# Antibody Fv variants against a bacterial nucleotidyltransferase

Target, a bacterial nucleotidyltransferase or one domain of it: MAARIPVDRARIAEFCRRHHIRRLALFGSVLRDDFRPDSDVDVLVEFEPGRTPGLAFFSMQDELSELLGRRVDLNTPGDLSRYFRDEVLREAENQYVAA

Starting Fv: VH: QVQLVQSGAEVKKPGSSVKVSCKASGYTSTSSAVHWVRQAPGQGLEWIGYIFISTGRTEYNQKFKDKATITADESTNTAYMELSSLRSEDTAVYYCARVDDDNMYWGQGTLVTVSS VL: DIQMTQSPSTLSASVGDRVTITCSASSSVNYVHWYQQKPGKAPKLLIYTTSNLQSGVPARFSGSGSGTEFTLTISSLQPDDFATYYCHQFKRLPYTFGQGTKVEVK

The site combined a helical stretch of the target, from L55 to E66, with nearby strand and loop residues. It offered hydrophobic side chains at L55 and F58, acidic ones at D40, D62, E63, E66, D73 and D79, and a basic one at R71.

Binder residues carry H: or L: for the heavy or light chain, and target residues have no prefix. Numbering is sequential along each chain. All structures and outcomes came from computational prediction, with nothing measured in an assay.

## Trial 1: L:F90→Y + L:Y95→I

In CDR-L3, L:F90 packed against F58 and hydrogen-bonded to Q61 through its backbone, while L:Y95 hydrogen-bonded to D62 and R71. Predicted affinity decreased sharply, and the starting design stayed. The variant had no reliable pose, so neither its contacts nor each mutation's share of the loss could be established.

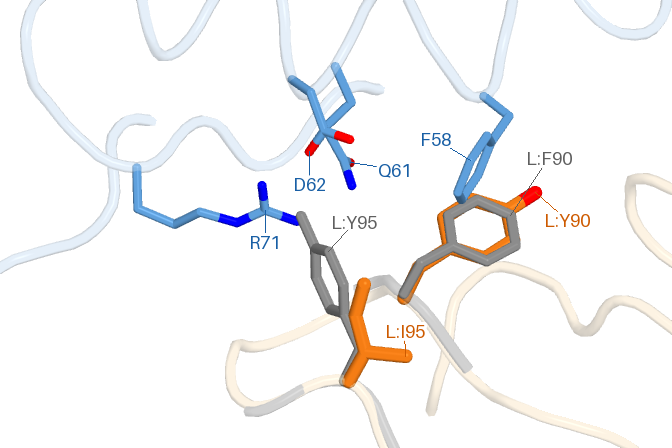
L:F90→Y + L:Y95→I laid onto the earlier pose near F58, Q61, D62 and R71, with old side chains gray, new ones orange and target residues blue. These views use one predicted model apiece and draw its polar contacts as dashes; the text counts only contacts that most of the models share.

## Trial 2: H:A33→P + H:D102→N

H:A33 in CDR-H1 had no consistent target contact, and H:D102 in CDR-H3 only grazed L55. The modelled interaction got stronger, and both mutations were carried forward.

H:P33 packed against D62, while H:N102 still only grazed L55. Elsewhere, H:Y50 gained a hydrogen bond to D62 and H:M104 reached F58. Proline may have stiffened its loop, and losing a negative charge may have suited this acidic site, but neither mutation was tested alone.

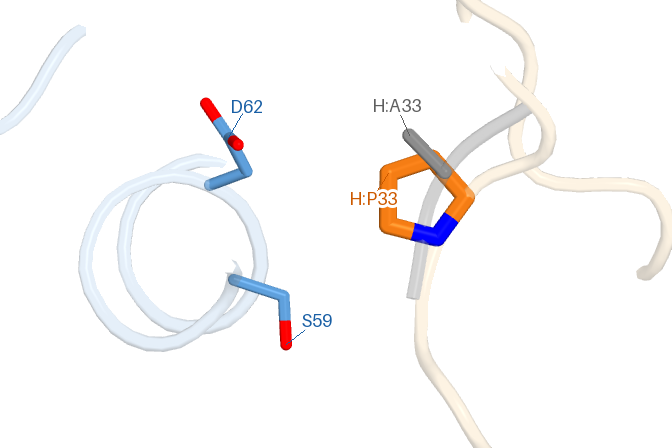
H:A33→P beside S59 and D62.

## Trial 3: L:Y31→S

L:Y31 in CDR-L1 rested on F57 in the best design so far. With serine, predicted affinity decreased, and tyrosine stayed. L:S31 made no lasting contact, and L:T49 also lost F57. Serine was probably too small to cover this aromatic surface.

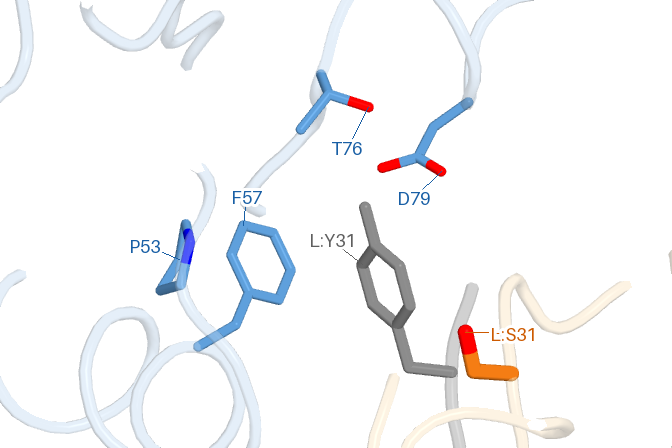
L:Y31→S with P53, F57, T76 and D79.

## Trial 4: L:K91→T

L:K91 in CDR-L3 formed a salt bridge with D73 and hydrogen-bonded to the L74 backbone, while its own backbone bonded to Q61. The modelled interaction got much weaker, so lysine was retained. L:T91 merely brushed Q61 and R71, and H:Y50 lost its hydrogen bond to R71. Short and neutral, threonine presumably could not replace an amine reaching D73.

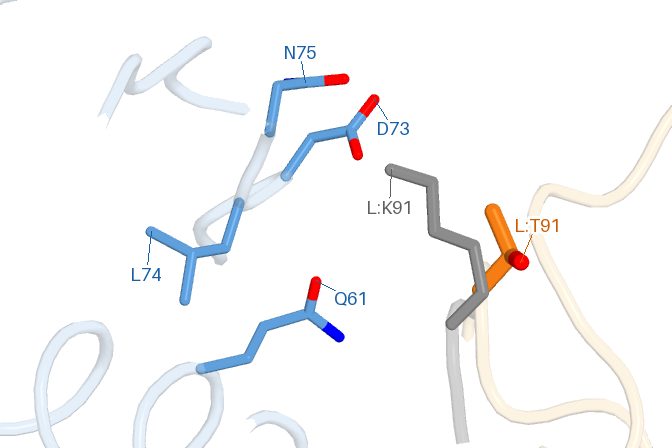
L:K91→T with Q61, D73, L74 and N75.

## Trial 5: L:K91→H

Histidine next replaced the same lysine, the partner of Q61, D73 and L74. Predicted affinity decreased steeply, and the mutation was dropped. L:H91 made only marginal contacts, and the heavy chain lost packing on F58 and its salt bridge to E66. Histidine is shorter than lysine and mostly uncharged, which again suggested a need for both reach and positive charge.

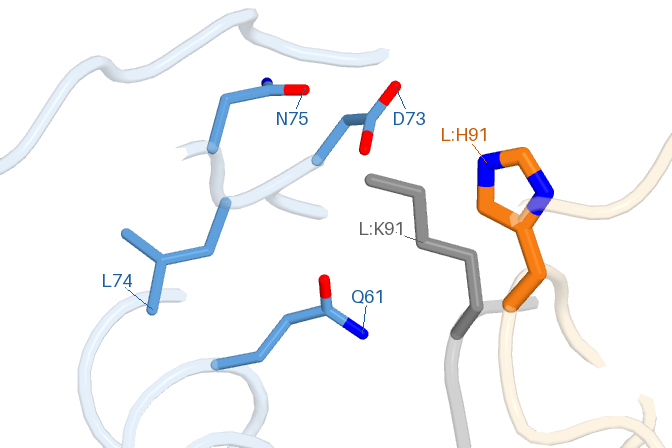
L:K91→H with Q61, D73, L74 and N75.

## Trial 6: H:R57→Y

H:R57 in CDR-H2 lay against E66 and formed a salt bridge with it. Predicted affinity increased, and H:Y57 joined the best design so far. The tyrosine packed on S65 and E66. A ring lying against the helix may have been worth more than a flexible ion pair competing with water.

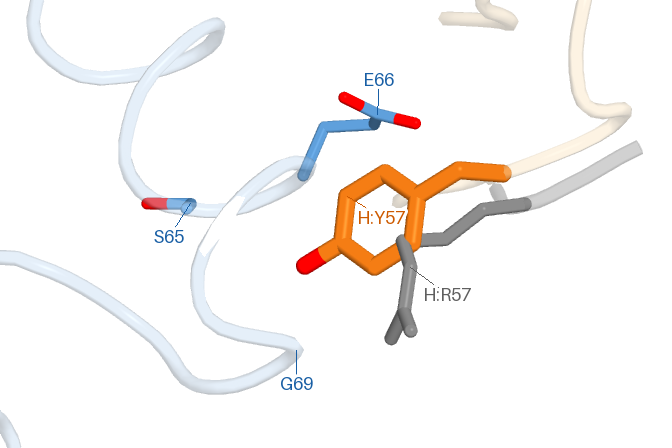
H:R57→Y near S65, E66 and G69.

## Trial 7: L:F90→M

L:F90 contacted F58 with its ring and Q61 with its backbone. Methionine made the modelled interaction stronger and was kept.

L:M90 preserved both contacts. In CDR-H3, H:D101 regained a backbone hydrogen bond with A56, and H:N102 bonded to the backbones of G54 and L55, though the heavy chain lost some packing on F58, S65 and E66. The flexible side chain may have let the Fv settle closer to the start of the helix.

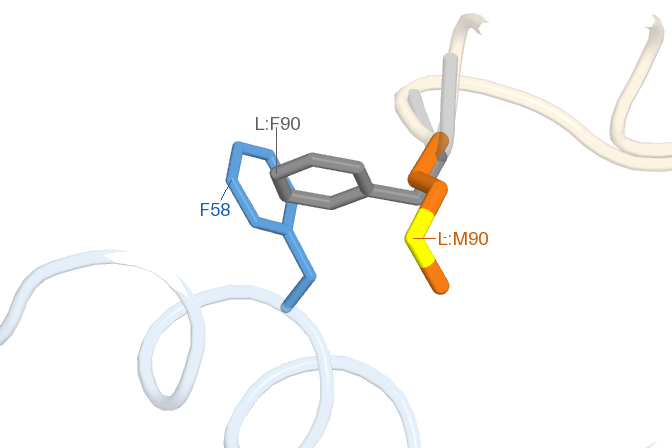
L:F90→M beside F58.

## Trial 8: L:L93→R

L:L93 in CDR-L3 packed against R71. The modelled interaction got weaker, and leucine remained.

L:R93 added a salt bridge to D62 and hydrogen bonds to S65 and the V72 backbone. However, it placed positive charge near R71, which lost its hydrogen bonds to H:Y50 and L:Y95. Disturbing R71 probably cost more than the new bonds returned.

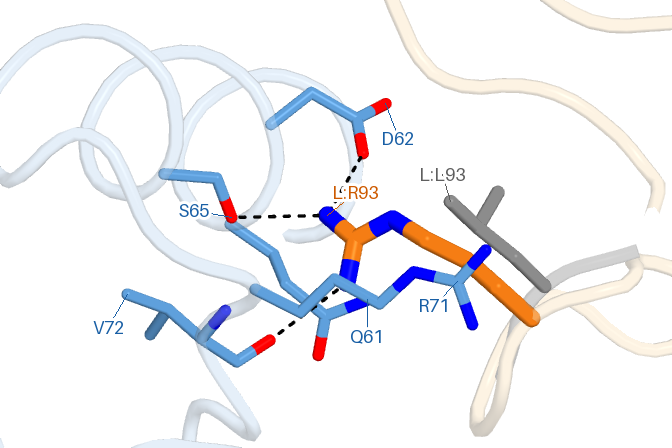
L:L93→R among Q61, D62, S65, R71 and V72.

## Trial 9: H:T55→S + H:V99→I

H:T55 in CDR-H2 packed on E66 and hydrogen-bonded to it, and H:V99 in CDR-H3 packed on L55. Predicted affinity was essentially unchanged, and neither mutation was adopted. H:S55 kept the hydrogen bond without the packing, and H:I99 still met L55. Both swaps seemed to preserve the relevant chemistry, although opposing effects could have cancelled.

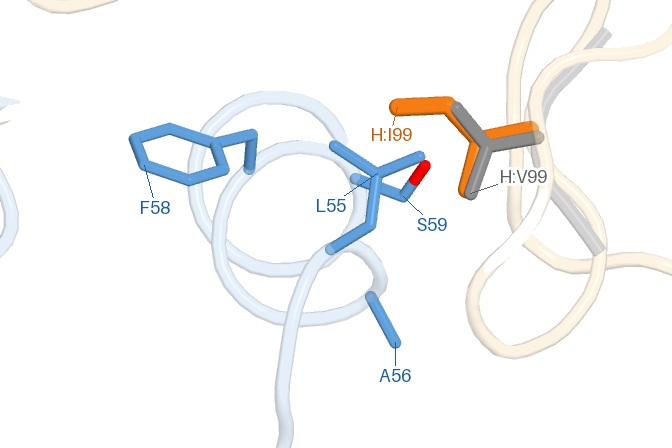
H:V99→I with L55, A56, F58 and S59.

## Trial 10: H:Y57→F

H:Y57 now packed only on E66. Removing its hydroxyl left the modelled interaction about as strong, and tyrosine stayed. H:F57 made the same contact, suggesting that the ring did the work.

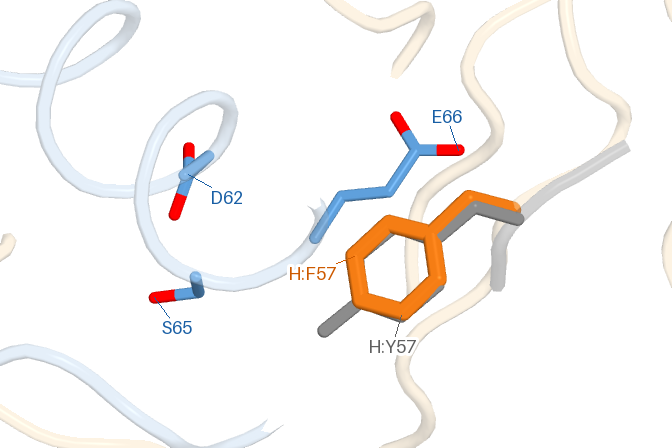
H:Y57→F near D62, S65 and E66.

## Trial 11: H:D101→G + L:L93→R

H:D101 shared a backbone hydrogen bond with A56, and L:L93 lay against R71. Predicted affinity decreased, and the pair was discarded.

H:G101 only skimmed L55 and A56. L:R93 again reached D62, S65 and V72, and H:Y50 again lost R71. Glycine may have loosened CDR-H3, but the arginine had been unfavorable alone, so glycine's effect remained uncertain.

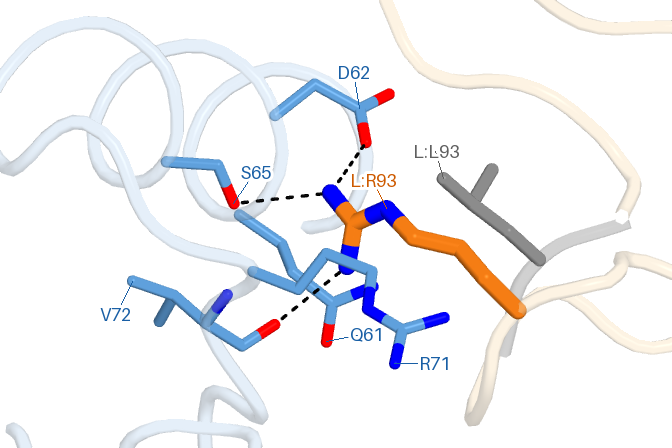
L:L93→R, from the paired mutations, among Q61, D62, S65, R71 and V72.

## Trial 12: H:Y50→K

H:Y50 in CDR-H2 packed on D62 and hydrogen-bonded to both D62 and R71. A large decrease in predicted affinity followed, so tyrosine was kept.

H:K50 formed a salt bridge with D62 but no bond to R71, and H:N102 lost its bonds to G54 and L55. A hydroxyl can both donate and accept hydrogen bonds, whereas a charged amine only donates. That may explain why lysine could not serve both target residues.

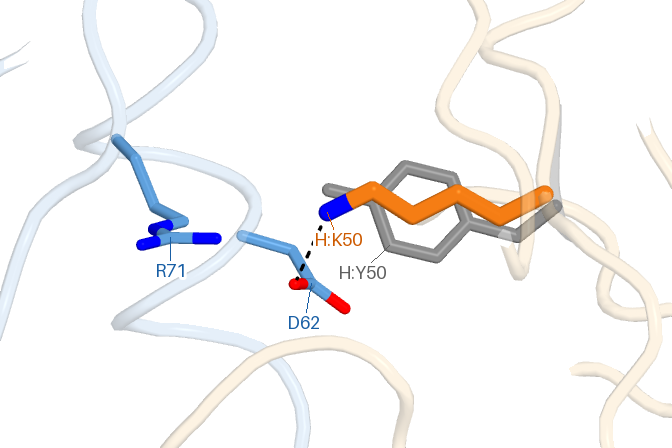
H:Y50→K with D62 and R71.

## Trial 13: H:Y57→R

This mutation restored the original arginine where tyrosine rested on E66. The modelled interaction got weaker, and the reversion was set aside. H:R57 packed on E66, this time without a salt bridge. The result agreed with trial 6 and supported a preference for a ring.

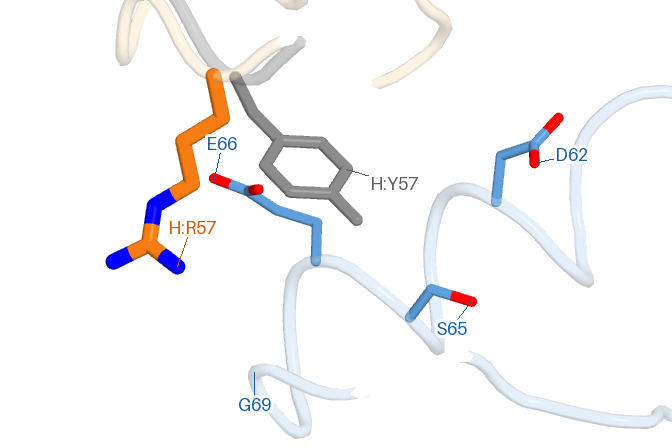
H:Y57→R near D62, S65, E66 and G69.

## Trial 14: H:F52→Y

H:F52 in CDR-H2 packed against D62 and E63. Adding a hydroxyl decreased predicted affinity, and phenylalanine stayed.

H:Y52 packed on D62 and E66 and hydrogen-bonded to the E63 backbone. Meanwhile, H:T55 lost E66 and H:D101 lost its bond with A56. Accommodating the hydroxyl may have shifted the heavy chain along the helix.

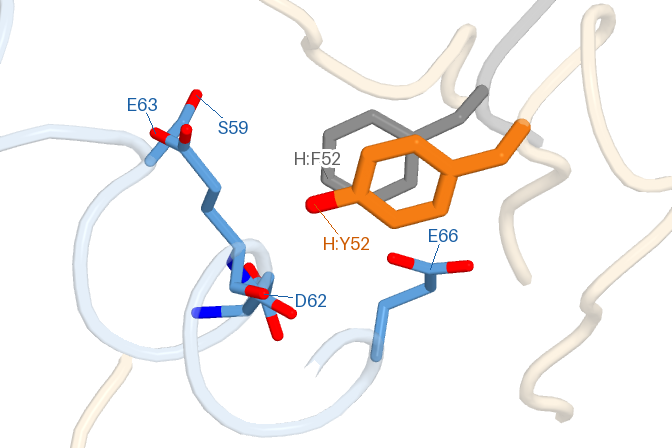
H:F52→Y with S59, D62, E63 and E66.

## Trial 15: L:Y95→H

L:Y95 packed on D62 and hydrogen-bonded to D62 and R71. With histidine the modelled interaction got weaker, leaving the best design so far in place. L:H95 scarcely reached D62, and L:T49 lost its packing on F58. These losses alone did not establish the cause.

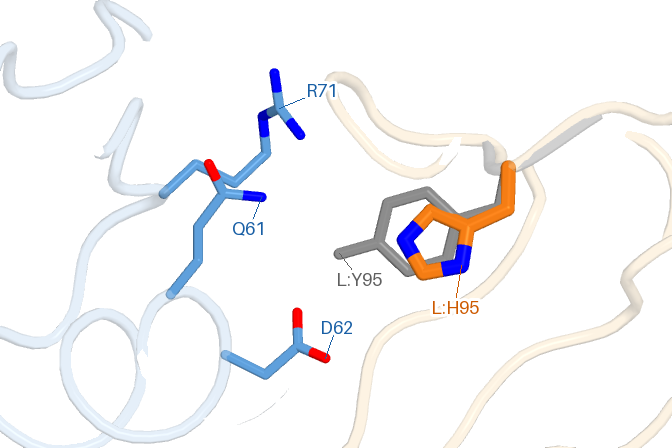
L:Y95→H with Q61, D62 and R71.

## Trial 16: L:Y95→N

Asparagine then replaced the same tyrosine beside D62 and R71. Predicted affinity held roughly level, and the mutation was not carried forward. L:N95 had no stable target contact, and L:T49 again lost F58. The tyrosine's bonds therefore appeared dispensable, and the contacts did not explain why histidine fared worse.

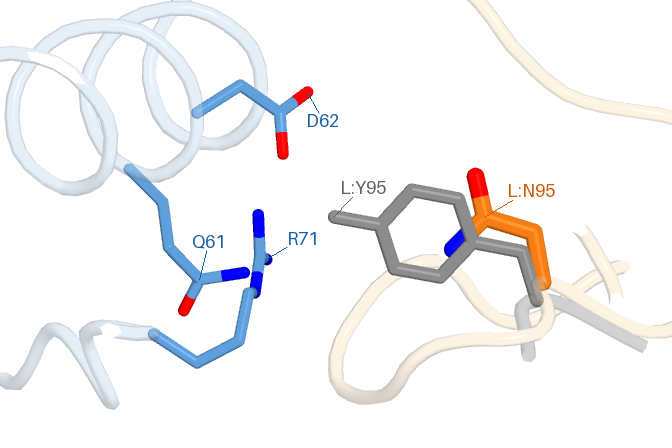
L:Y95→N with Q61, D62 and R71.

## Trial 17: H:Y57→H

Histidine replaced the tyrosine lying against E66. The modelled interaction changed little, and tyrosine remained. H:H57 also packed on E66, so a smaller, more polar ring apparently sufficed.

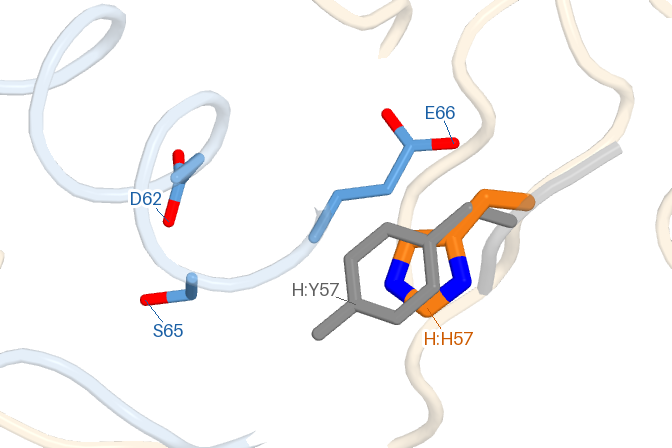
H:Y57→H near D62, S65 and E66.

## The final design

The best design overall came from trial 7 and carried H:A33→P + H:R57→Y + H:D102→N + L:F90→M. Its predicted affinity was much higher than the starting design's, and its interface was modelled with confidence.

Final Fv: VH: QVQLVQSGAEVKKPGSSVKVSCKASGYTSTSSPVHWVRQAPGQGLEWIGYIFISTGYTEYNQKFKDKATITADESTNTAYMELSSLRSEDTAVYYCARVDDNNMYWGQGTLVTVSS VL: DIQMTQSPSTLSASVGDRVTITCSASSSVNYVHWYQQKPGKAPKLLIYTTSNLQSGVPARFSGSGSGTEFTLTISSLQPDDFATYYCHQMKRLPYTFGQGTKVEVK

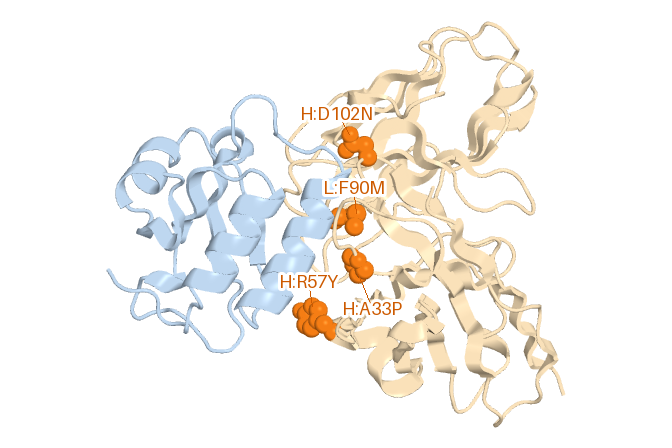
The whole final complex, with the target pale blue, the binder pale orange and side chains that differ from the start as orange spheres.

## What this target wants from a binder

The predictions favored a long, positive side chain at L:91 for D73, and a tyrosine at H:50 linking D62 and R71. Replacing either caused the largest single-mutation losses.

Around the hydrophobic patch at L55, F57 and F58, they favored methionine over phenylalanine at L:90 and tyrosine over serine at L:31. Along the acidic part of the helix, they favored phenylalanine at H:52 and a ring at H:57, where tyrosine, phenylalanine and histidine performed alike. H:P33 and H:N102 were supported only as a pair. H:55 and H:99 tolerated a joint conservative swap, and L:95 tolerated asparagine but not histidine.

The predictions argued against adding positive charge simply because the site was acidic. Lysine at H:50 and arginine at H:57 or L:93 all weakened the modelled interaction, even when they formed salt bridges. Beside R71, the favored choice was a neutral leucine at L:93 that left the surrounding hydrogen bonds intact.